Researcher: The target is an Fe-S oxidoreductase from Bacilli, possibly just one domain of it: MHVEIHEGVKDWIRSKGNQLTVQLLEVKGCCAPDIQELVVLPRKPKNVQNYREFTIDDLFVYVQTPIAMKEKLVLQLKGFGIFKTVIARVQ

The starting design is an 88-residue minibinder: MMSIEEFVEELIKFFSERGFDAEINEENGNFVFTNKKRVLRIYVEFDDDGSILVILFPDKGDYYVFMSKSFEEILKEVKKVVEDSLNQ

This is the structural model for those sequences.
Amino acid sequence: MHVEIHEGVKDWIRSKGNQLTVQLLEVKGCCAPDIQELVVLPRKPKNVQNYREFTIDDLFVYVQTPIAMKEKLVLQLKGFGIFKTVIARVQ
Amino acid sequence: MMSIEEFVEELIKFFSERGFDAEINEENGNFVFTNKKRVLRIYVEFDDDGSILVILFPDKGDYYVFMSKSFEEILKEVKKVVEDSLNQ
């Protein structure tokens, strides 16, 4: 898998502790549809053996194993003003 | 020092003042706020080091991630993002 990092993402990760997790978040809803979203979290995963580790400069990017089987991961900073988050897309 | 219970109460109040009904599933940390036009979801999880993870899923646009040891800080940030999302 190739990791493409867009403008501002490295600085965002550094401000959050130099570690990033890319995972499929699944949350069962009681009265609404379930959440199934590809999310980017500024932390190290608890069960690292289920993740592929990429080292980029001084940063650690952990990609959940099924997601890491895709060809390309794109990390992009999105949001407005001072409220930014990193969004992951896989190709 | 804000507790999870106070955080939830403030969220419900904030959304109720804006015409939203709330559905809360405390077992999985899932909060659903609905009015006639919008559905916003908030997911809450605690990390091992005492950090609080909050994710806001608007029904349109991208999600937002908030991580801090302070519910007060997260609440302030969530309110600002929600207000901007509703005013777009």

Where do they meet?

Modeller: The binder lies against target strands bearing nonpolar Leu25, Val27, Ile35, Val39 and Leu41. The target's Arg43 sits in a neighbouring loop, and Phe80, Phe83 and Ile87 extend the site. All structures and binding effects here are inferred by computation, not observed.

Researcher: The first mutant takes the binder's Tyr64 to Phe in strand 5 and Asp84 to Ala in helix 2. Both start against target Phe80. What happens?

Modeller: Predicted affinity increases, making this the running best. Phe64 now touches target Gly79, Phe80 and Phe83, and Ala84 meets both rings. Shedding a hydroxyl and a charge probably suits this greasy patch, though either mutation could be responsible.

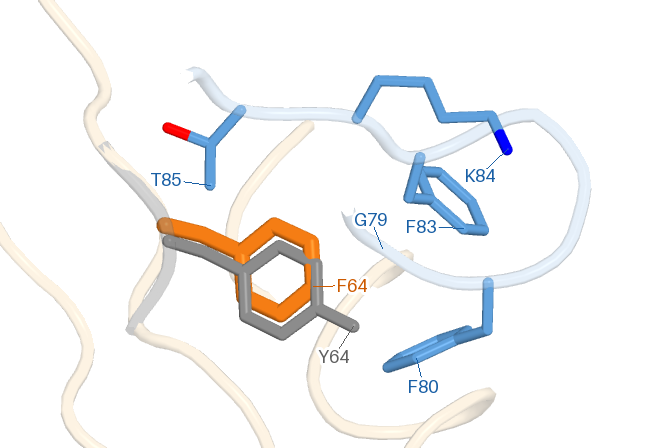
Tyr64 to Phe near target Phe80 and Phe83, with the old side chain gray, the new one orange and target residues blue. Only one of the repeated predictions is pictured each time, with dashes for its possible hydrogen bonds; the text goes by what most predictions agree on, which may be fewer bonds.

Researcher: What about Tyr63 to Met with Ala84 to Val? Tyr63, in a loop, touches target Val39 and Ile87 and hydrogen-bonds to the backbone of Val40 and Val86. Ala84 touches target Phe80 and Phe83.

Modeller: Predicted affinity decreases. Met63 keeps the nonpolar contacts but lacks the hydrogen bonds, and Val84 loses target Phe83. Either loss may matter.

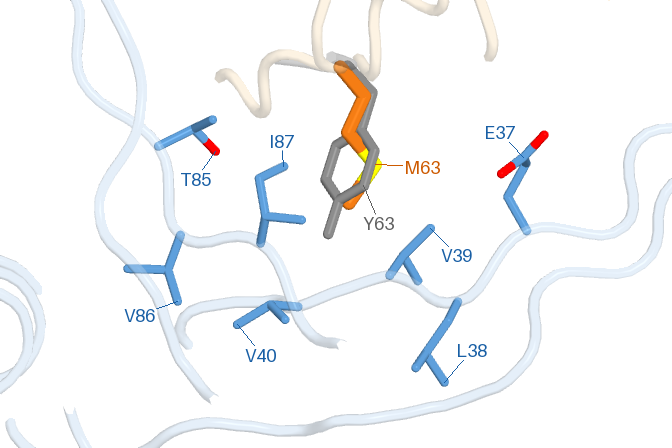
Tyr63 to Met beside target Val39, Val40, Val86 and Ile87.

Researcher: Take Leu53 to Tyr, Met67 to Leu and Ser85 to Ala. Leu53, in strand 4, rests on target Leu41, Met67 meets target Pro42 and Arg43, and Ser85 grazes target Phe80.

Modeller: The result is a decrease in predicted affinity. Tyr53 shifts to target Pro42 and Arg43, Leu67 hardly reaches Pro42, and the binder's Asp47 loses its salt bridge to Arg43. The larger ring may fit poorly where leucine met leucine.

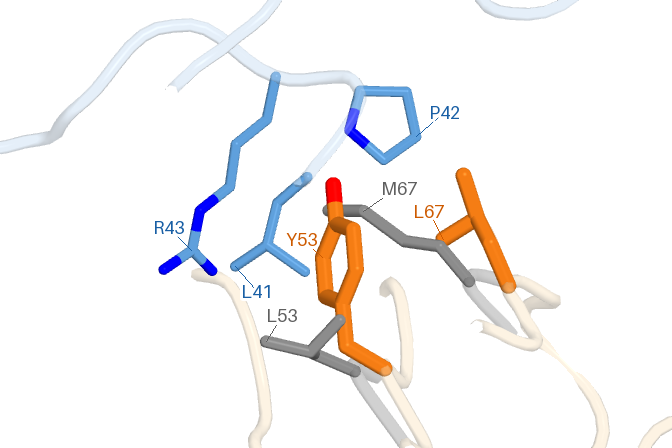
Leu53 to Tyr and Met67 to Leu near target Leu41, Pro42 and Arg43.

Researcher: And Glu45 to Gln, Ile55 to Leu and Ser85 to Ala? Glu45, in strand 3, forms a salt bridge with target Arg43, Ile55 touches target Leu41, and Ser85 skims target Phe80.

Modeller: Predicted affinity decreases sharply. Gln45 only hydrogen-bonds to target Arg43, while Leu55 adds target Val39 and Ala85 touches Phe80. The lost charge pairing is a plausible cause, although leucine also favors strands less than isoleucine does.

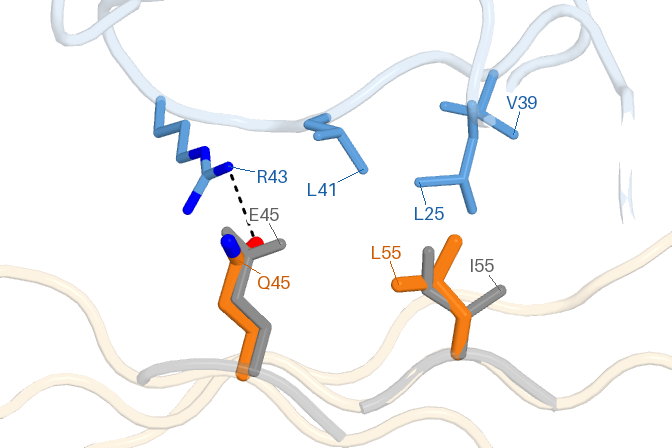
Ile55 to Leu and Glu45 to Gln with target Val39, Leu41 and Arg43.

Researcher: Consider Glu23 to Arg and Arg41 to Leu. Glu23 touches target Cys31. Arg41, in strand 3, lies against target Asp34 and Ile35 and hydrogen-bonds to the Pro33 backbone.

Modeller: There is a large decrease in predicted affinity. Arg23 still touches target Cys31, but Leu41 keeps only Ile35, and the binder's Phe57 slips off target Val39. Binder position 41 may need a side chain that can hydrogen-bond.

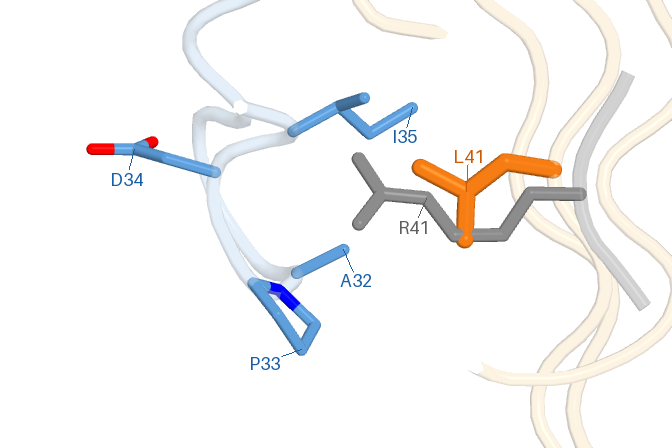
Arg41 to Leu beside target Pro33, Asp34 and Ile35.

Researcher: Suppose we change Glu23 to Asp, Asp62 to Leu and Tyr63 to His. Glu23 meets target Cys31, loop residue Asp62 touches target Lys78 and Ile87, and Tyr63 bonds to the backbone of target Val40 and Val86.

Modeller: Predicted affinity increases, and these mutations join the running best. Leu62 lies against target Lys78 and Phe80. His63 keeps the bond to target Val40, and its own backbone bonds to Thr85, while Asp23 makes little contact. Covering more of Phe80 while keeping the loop anchored is a likely explanation.

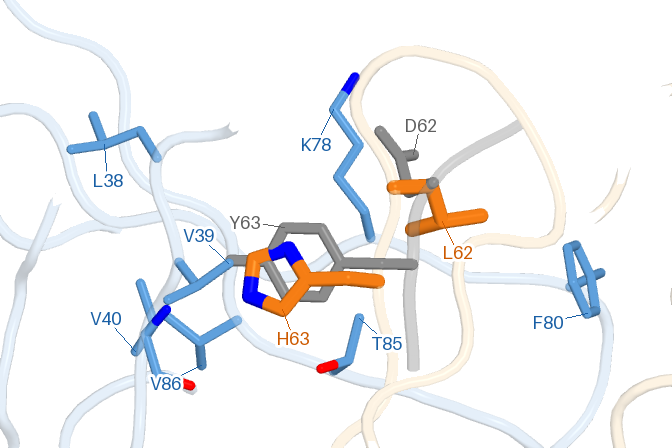
Tyr63 to His and Asp62 to Leu near target Val40, Lys78, Phe80 and Thr85.

Researcher: How does His63 to Arg with Phe64 to His fare? His63 bonds to target Val40 and Thr85, and Phe64 touches target Phe80, Phe83, Lys84 and Thr85.

Modeller: Predicted affinity decreases steeply. Arg63 gains a salt bridge to target Glu37 and a bond to the Leu38 backbone, but gives up histidine's bonds. The more polar His64 loses target Phe80 and Lys84. The new polar contacts apparently cannot compensate.

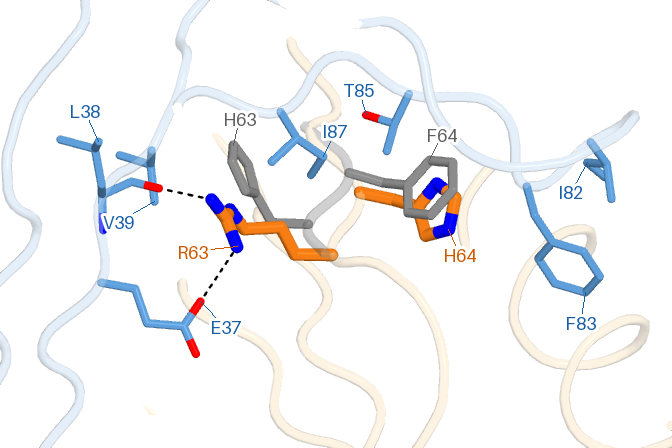
His63 to Arg and Phe64 to His near target Glu37, Leu38 and Phe83.

Researcher: Then Leu62 to Asn and Ser85 to His? Both touch target Phe80, and Leu62 also meets target Lys78.

Modeller: This mutant's predicted affinity decreases. His85 stays on target Phe80, but Asn62 trades it for Ile87, and the binder's Pro58 loses it too. That fits a preference for a nonpolar residue at 62.

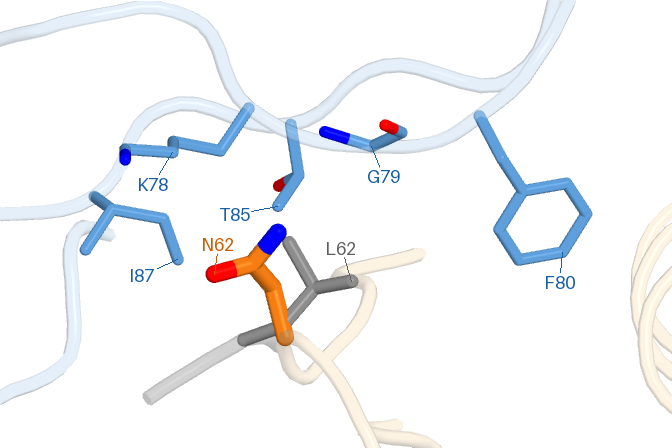
Leu62 to Asn with target Lys78, Phe80 and Ile87.

Researcher: Now Tyr43 to Gln, Leu53 to Val and Pro58 to Met. Tyr43, in strand 3, covers target Leu25 and Val27, Leu53 meets target Leu41, and Pro58 meets target Phe80.

Modeller: Again predicted affinity decreases. Met58 retains its partner, but Gln43 has no lasting contact and the shorter Val53 only brushes target Arg43. Uncovering nonpolar strand surface is probably the cost.

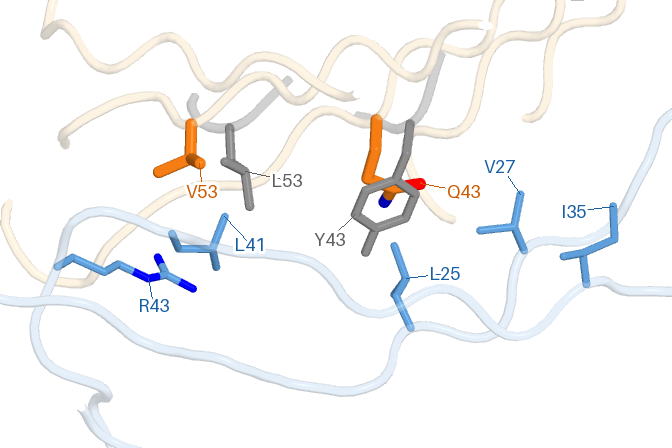
Tyr43 to Gln and Leu53 to Val near target Leu25, Val27 and Leu41.

Researcher: What of Arg41 to Gln and Gln88 to Met? In the running best, Arg41 forms a salt bridge with target Glu37, and Gln88 touches target Phe80.

Modeller: Predicted affinity is essentially unchanged, so neither is kept. Gln41 hydrogen-bonds to the target's Pro33 backbone, and Met88 stays on Phe80. The salt bridge seems replaceable by another polar contact.

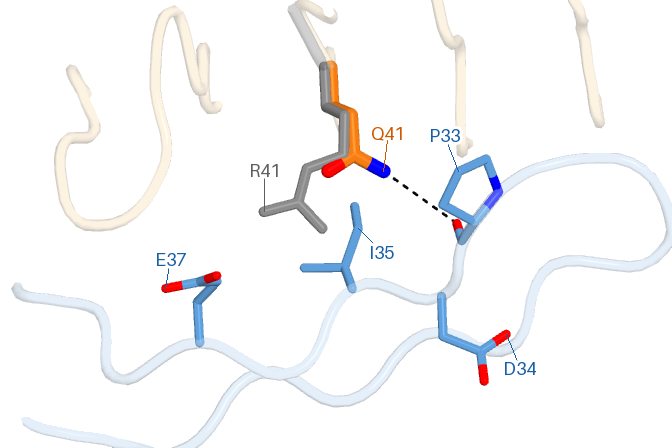
Arg41 to Gln beside target Pro33 and Glu37.

Researcher: Another mutant combines Arg41 to Ile, Leu53 to Trp and His63 to Thr. The old residues engage target Glu37, Leu41, and Val39, Val40, Thr85 and Ile87, respectively.

Modeller: Predicted affinity decreases greatly. Ile41 touches target Val27 with no polar contact, Trp53 moves to target Pro42 and Arg43, and Thr63 keeps only the backbone bond to target Thr85. With all these losses together, blame cannot be assigned.

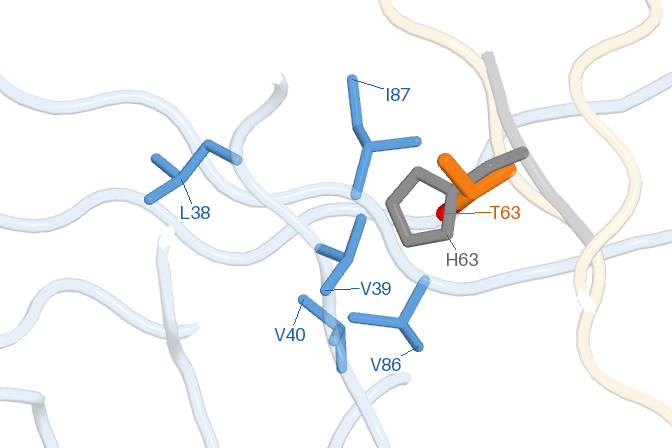
His63 to Thr near target Val39, Val40 and Ile87.

Researcher: What follows from Pro58 to Ile, Leu62 to Asp and Phe64 to Asp? All currently touch target Phe80, and Phe64 also reaches Phe83, Lys84 and Thr85.

Modeller: A steep decrease in predicted affinity. None of the replacements touches target Phe80. Asp62 forms a salt bridge with target Lys78, but Asp64 barely reaches the target, and the binder's His63 loses its hydrogen bonds. Carboxylates are costly to bury, which likely makes them poor partners for these rings.

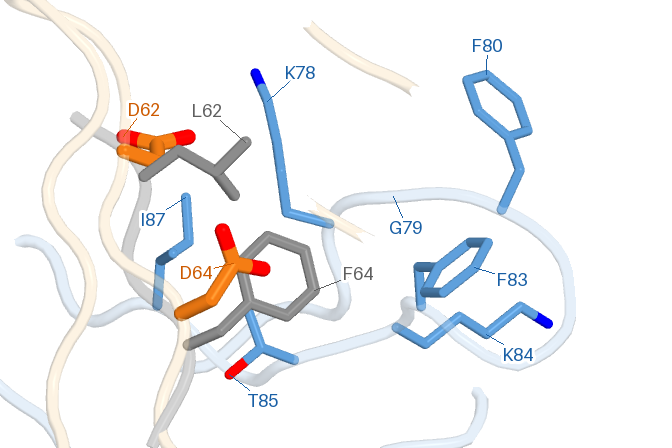
Leu62 to Asp and Phe64 to Asp near target Lys78, Phe80 and Phe83.

Researcher: And Phe57 to Met, Gly61 to Glu and Phe64 to Glu? Phe57, in strand 4, spans target Leu25, Ile35, Glu37 and Val39. Gly61 skims target Ile87, and Phe64 sits by target Phe80 and Phe83.

Modeller: Predicted affinity decreases drastically, and the binder has no reliable placement, so new contacts cannot be read. Removing both rings while adding charge plausibly undermines the nonpolar interface.

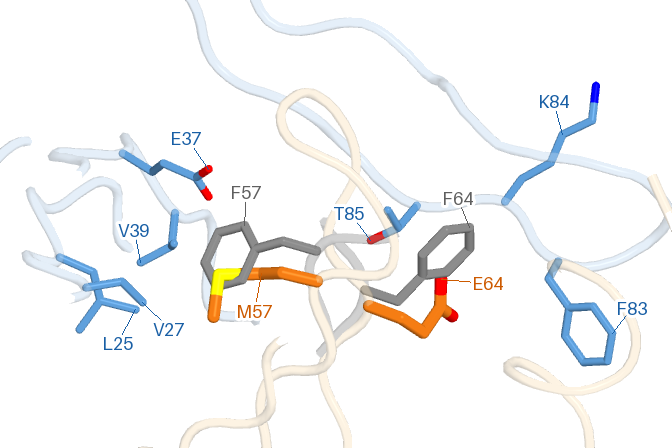
Phe64 to Glu and Phe57 to Met with target Leu25, Val39 and Phe83.

Researcher: Take Met1 to His, Asn25 to Asp and Asp47 to Glu. Met1 is clear of the target, Asn25 grazes target Cys30, and Asp47 pairs with target Arg43.

Modeller: Predicted affinity holds about steady, and the running best stays. His1 remains free, Asp25 bonds to the target's Cys30 backbone, and Glu47 pairs with target Arg43 and Lys46. Either acid seems to serve at 47, though the added contacts bring no evident gain.

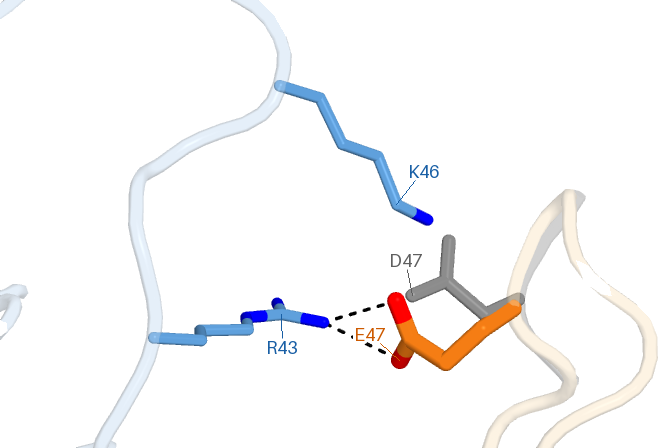
Asp47 to Glu beside target Arg43 and Lys46.

Researcher: What about Ile55 to Glu, Phe57 to Ala and Lys80 to Met? Ile55 lightly touches target Leu25 and Leu41, Phe57 spans target Leu25, Ile35, Glu37 and Val39, and Lys80, in helix 2, meets target Phe83.

Modeller: Predicted affinity decreases heavily, leaving the docking uncertain. I suspect that alanine leaves a gap and glutamate puts charge against the target's leucines, but no dependable contacts confirm it.

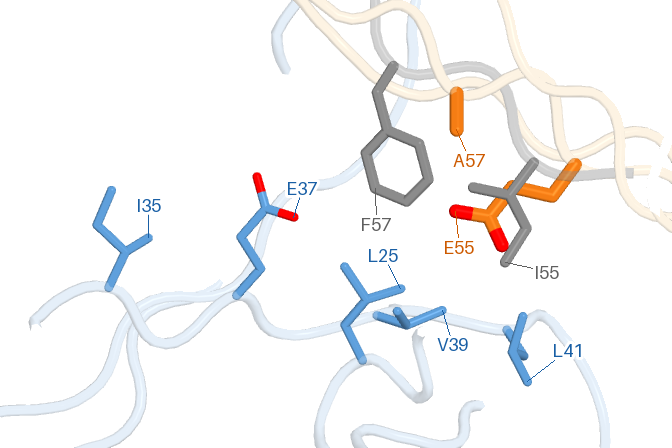
Phe57 to Ala and Ile55 to Glu near target Leu25, Val39 and Leu41.

Researcher: And Asp23 to Met with Asn25 to Trp, in strand 1? Asp23 brushes target Cys31 and Ala32, and Asn25 brushes target Cys30.

Modeller: Predicted affinity barely moves, so these are dropped. Met23 only grazes target Cys31, and Trp25 finds no stable partner. These positions seem too peripheral for nonpolar bulk to help.

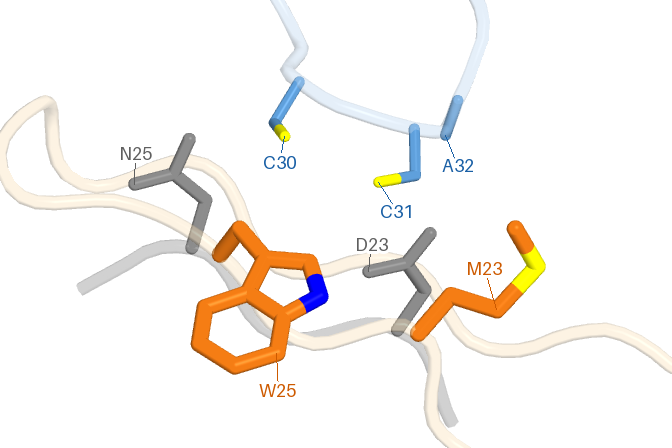
Asp23 to Met and Asn25 to Trp near target Cys30, Cys31 and Ala32.

Researcher: Consider Asn30 to Arg, Val32 to Ile and Met67 to Ile. In strand 2, Asn30 bonds to the target's Pro33 backbone and touches Ile35, while Val32 grazes target Ala32. Met67 touches target Pro42.

Modeller: Predicted affinity increases, giving a new running best. Arg30 lies along target Val27 and Ile35 and forms a salt bridge with Asp34. Ile32 also meets target Asp34, and Ile67 keeps Pro42. Arginine's long stem and charged tip plausibly suit this mixed surface, though its share is not isolated.

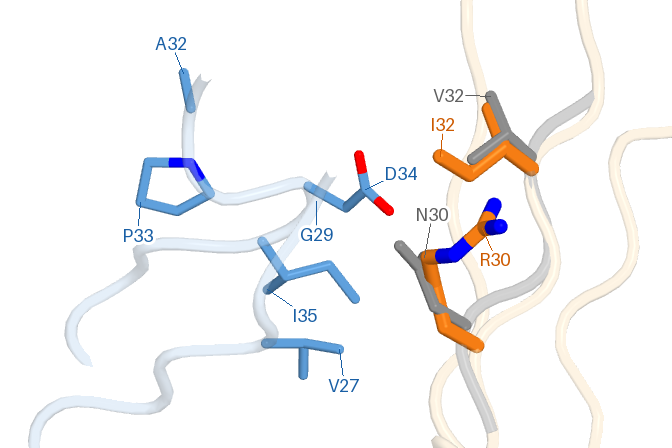
Asn30 to Arg and Val32 to Ile with target Val27, Asp34 and Ile35.

Researcher: What about Asp48 to Thr, Phe57 to Tyr and Gln88 to Met? Asp48, in a loop, pairs with target Lys46, Phe57 covers target Leu25, Ile35, Glu37 and Val39, and Gln88 touches target Phe80.

Modeller: Predicted affinity decreases sharply. Thr48 loses the salt bridge, Tyr57 loses target Ile35 and Val39, and the binder's Arg30 leaves target Asp34 and Ile35. Met88 stays on Phe80 and appeared earlier in a neutral mutant, so suspicion falls on the lost charge or a poorly accommodated hydroxyl.

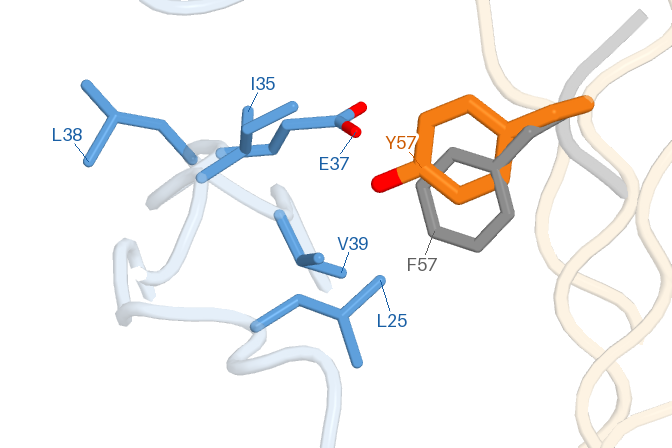
Phe57 to Tyr near target Leu25, Ile35, Glu37 and Val39.

Researcher: Which design is best overall?

Modeller: The one carrying Asp23, Arg30, Ile32, Leu62, His63, Phe64, Ile67 and Ala84. Its predicted affinity is far above the start's, and its interface is modelled with confidence.

Its sequence is: MMSIEEFVEELIKFFSERGFDADINEENGRFIFTNKKRVLRIYVEFDDDGSILVILFPDKGLHFVFISKSFEEILKEVKKVVEASLNQ

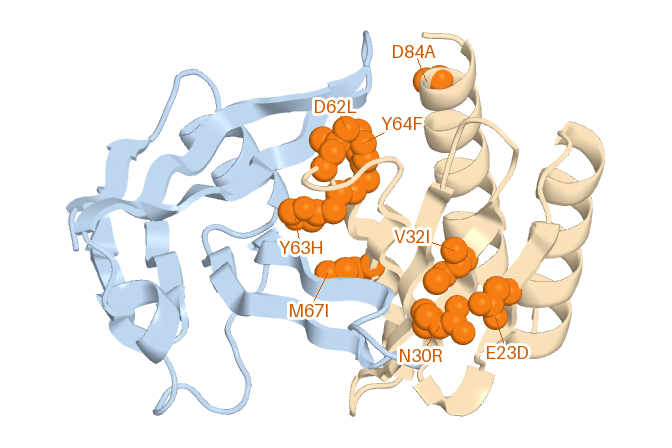
The final complex, with the target pale blue, the binder pale orange and side chains that differ from the start as orange spheres.

Researcher: What does this target want from a binder?

Modeller: Mutations came in groups, so each preference is an inference. The predictions favor nonpolar cover on the target's strands: binder Phe57 over Leu25, Ile35 and Val39, Tyr43 over Leu25 and Val27, and Leu53 and Ile55 on Leu41. Around target Phe80 and Phe83, they favor binder Leu62, Phe64 and a small Ala84.

For polar contacts, they favor a ring at binder position 63 that hydrogen-bonds to the target's Val40 backbone, Arg30 facing target Asp34, and arginine or glutamine at 41. Acids at binder positions 45, 47 and 48 complement target Arg43 and Lys46.

They disfavor charge at binder positions 55 and 64, replacing Phe57, resizing Leu53, and gaining a salt bridge at the expense of nonpolar cover on target Phe80.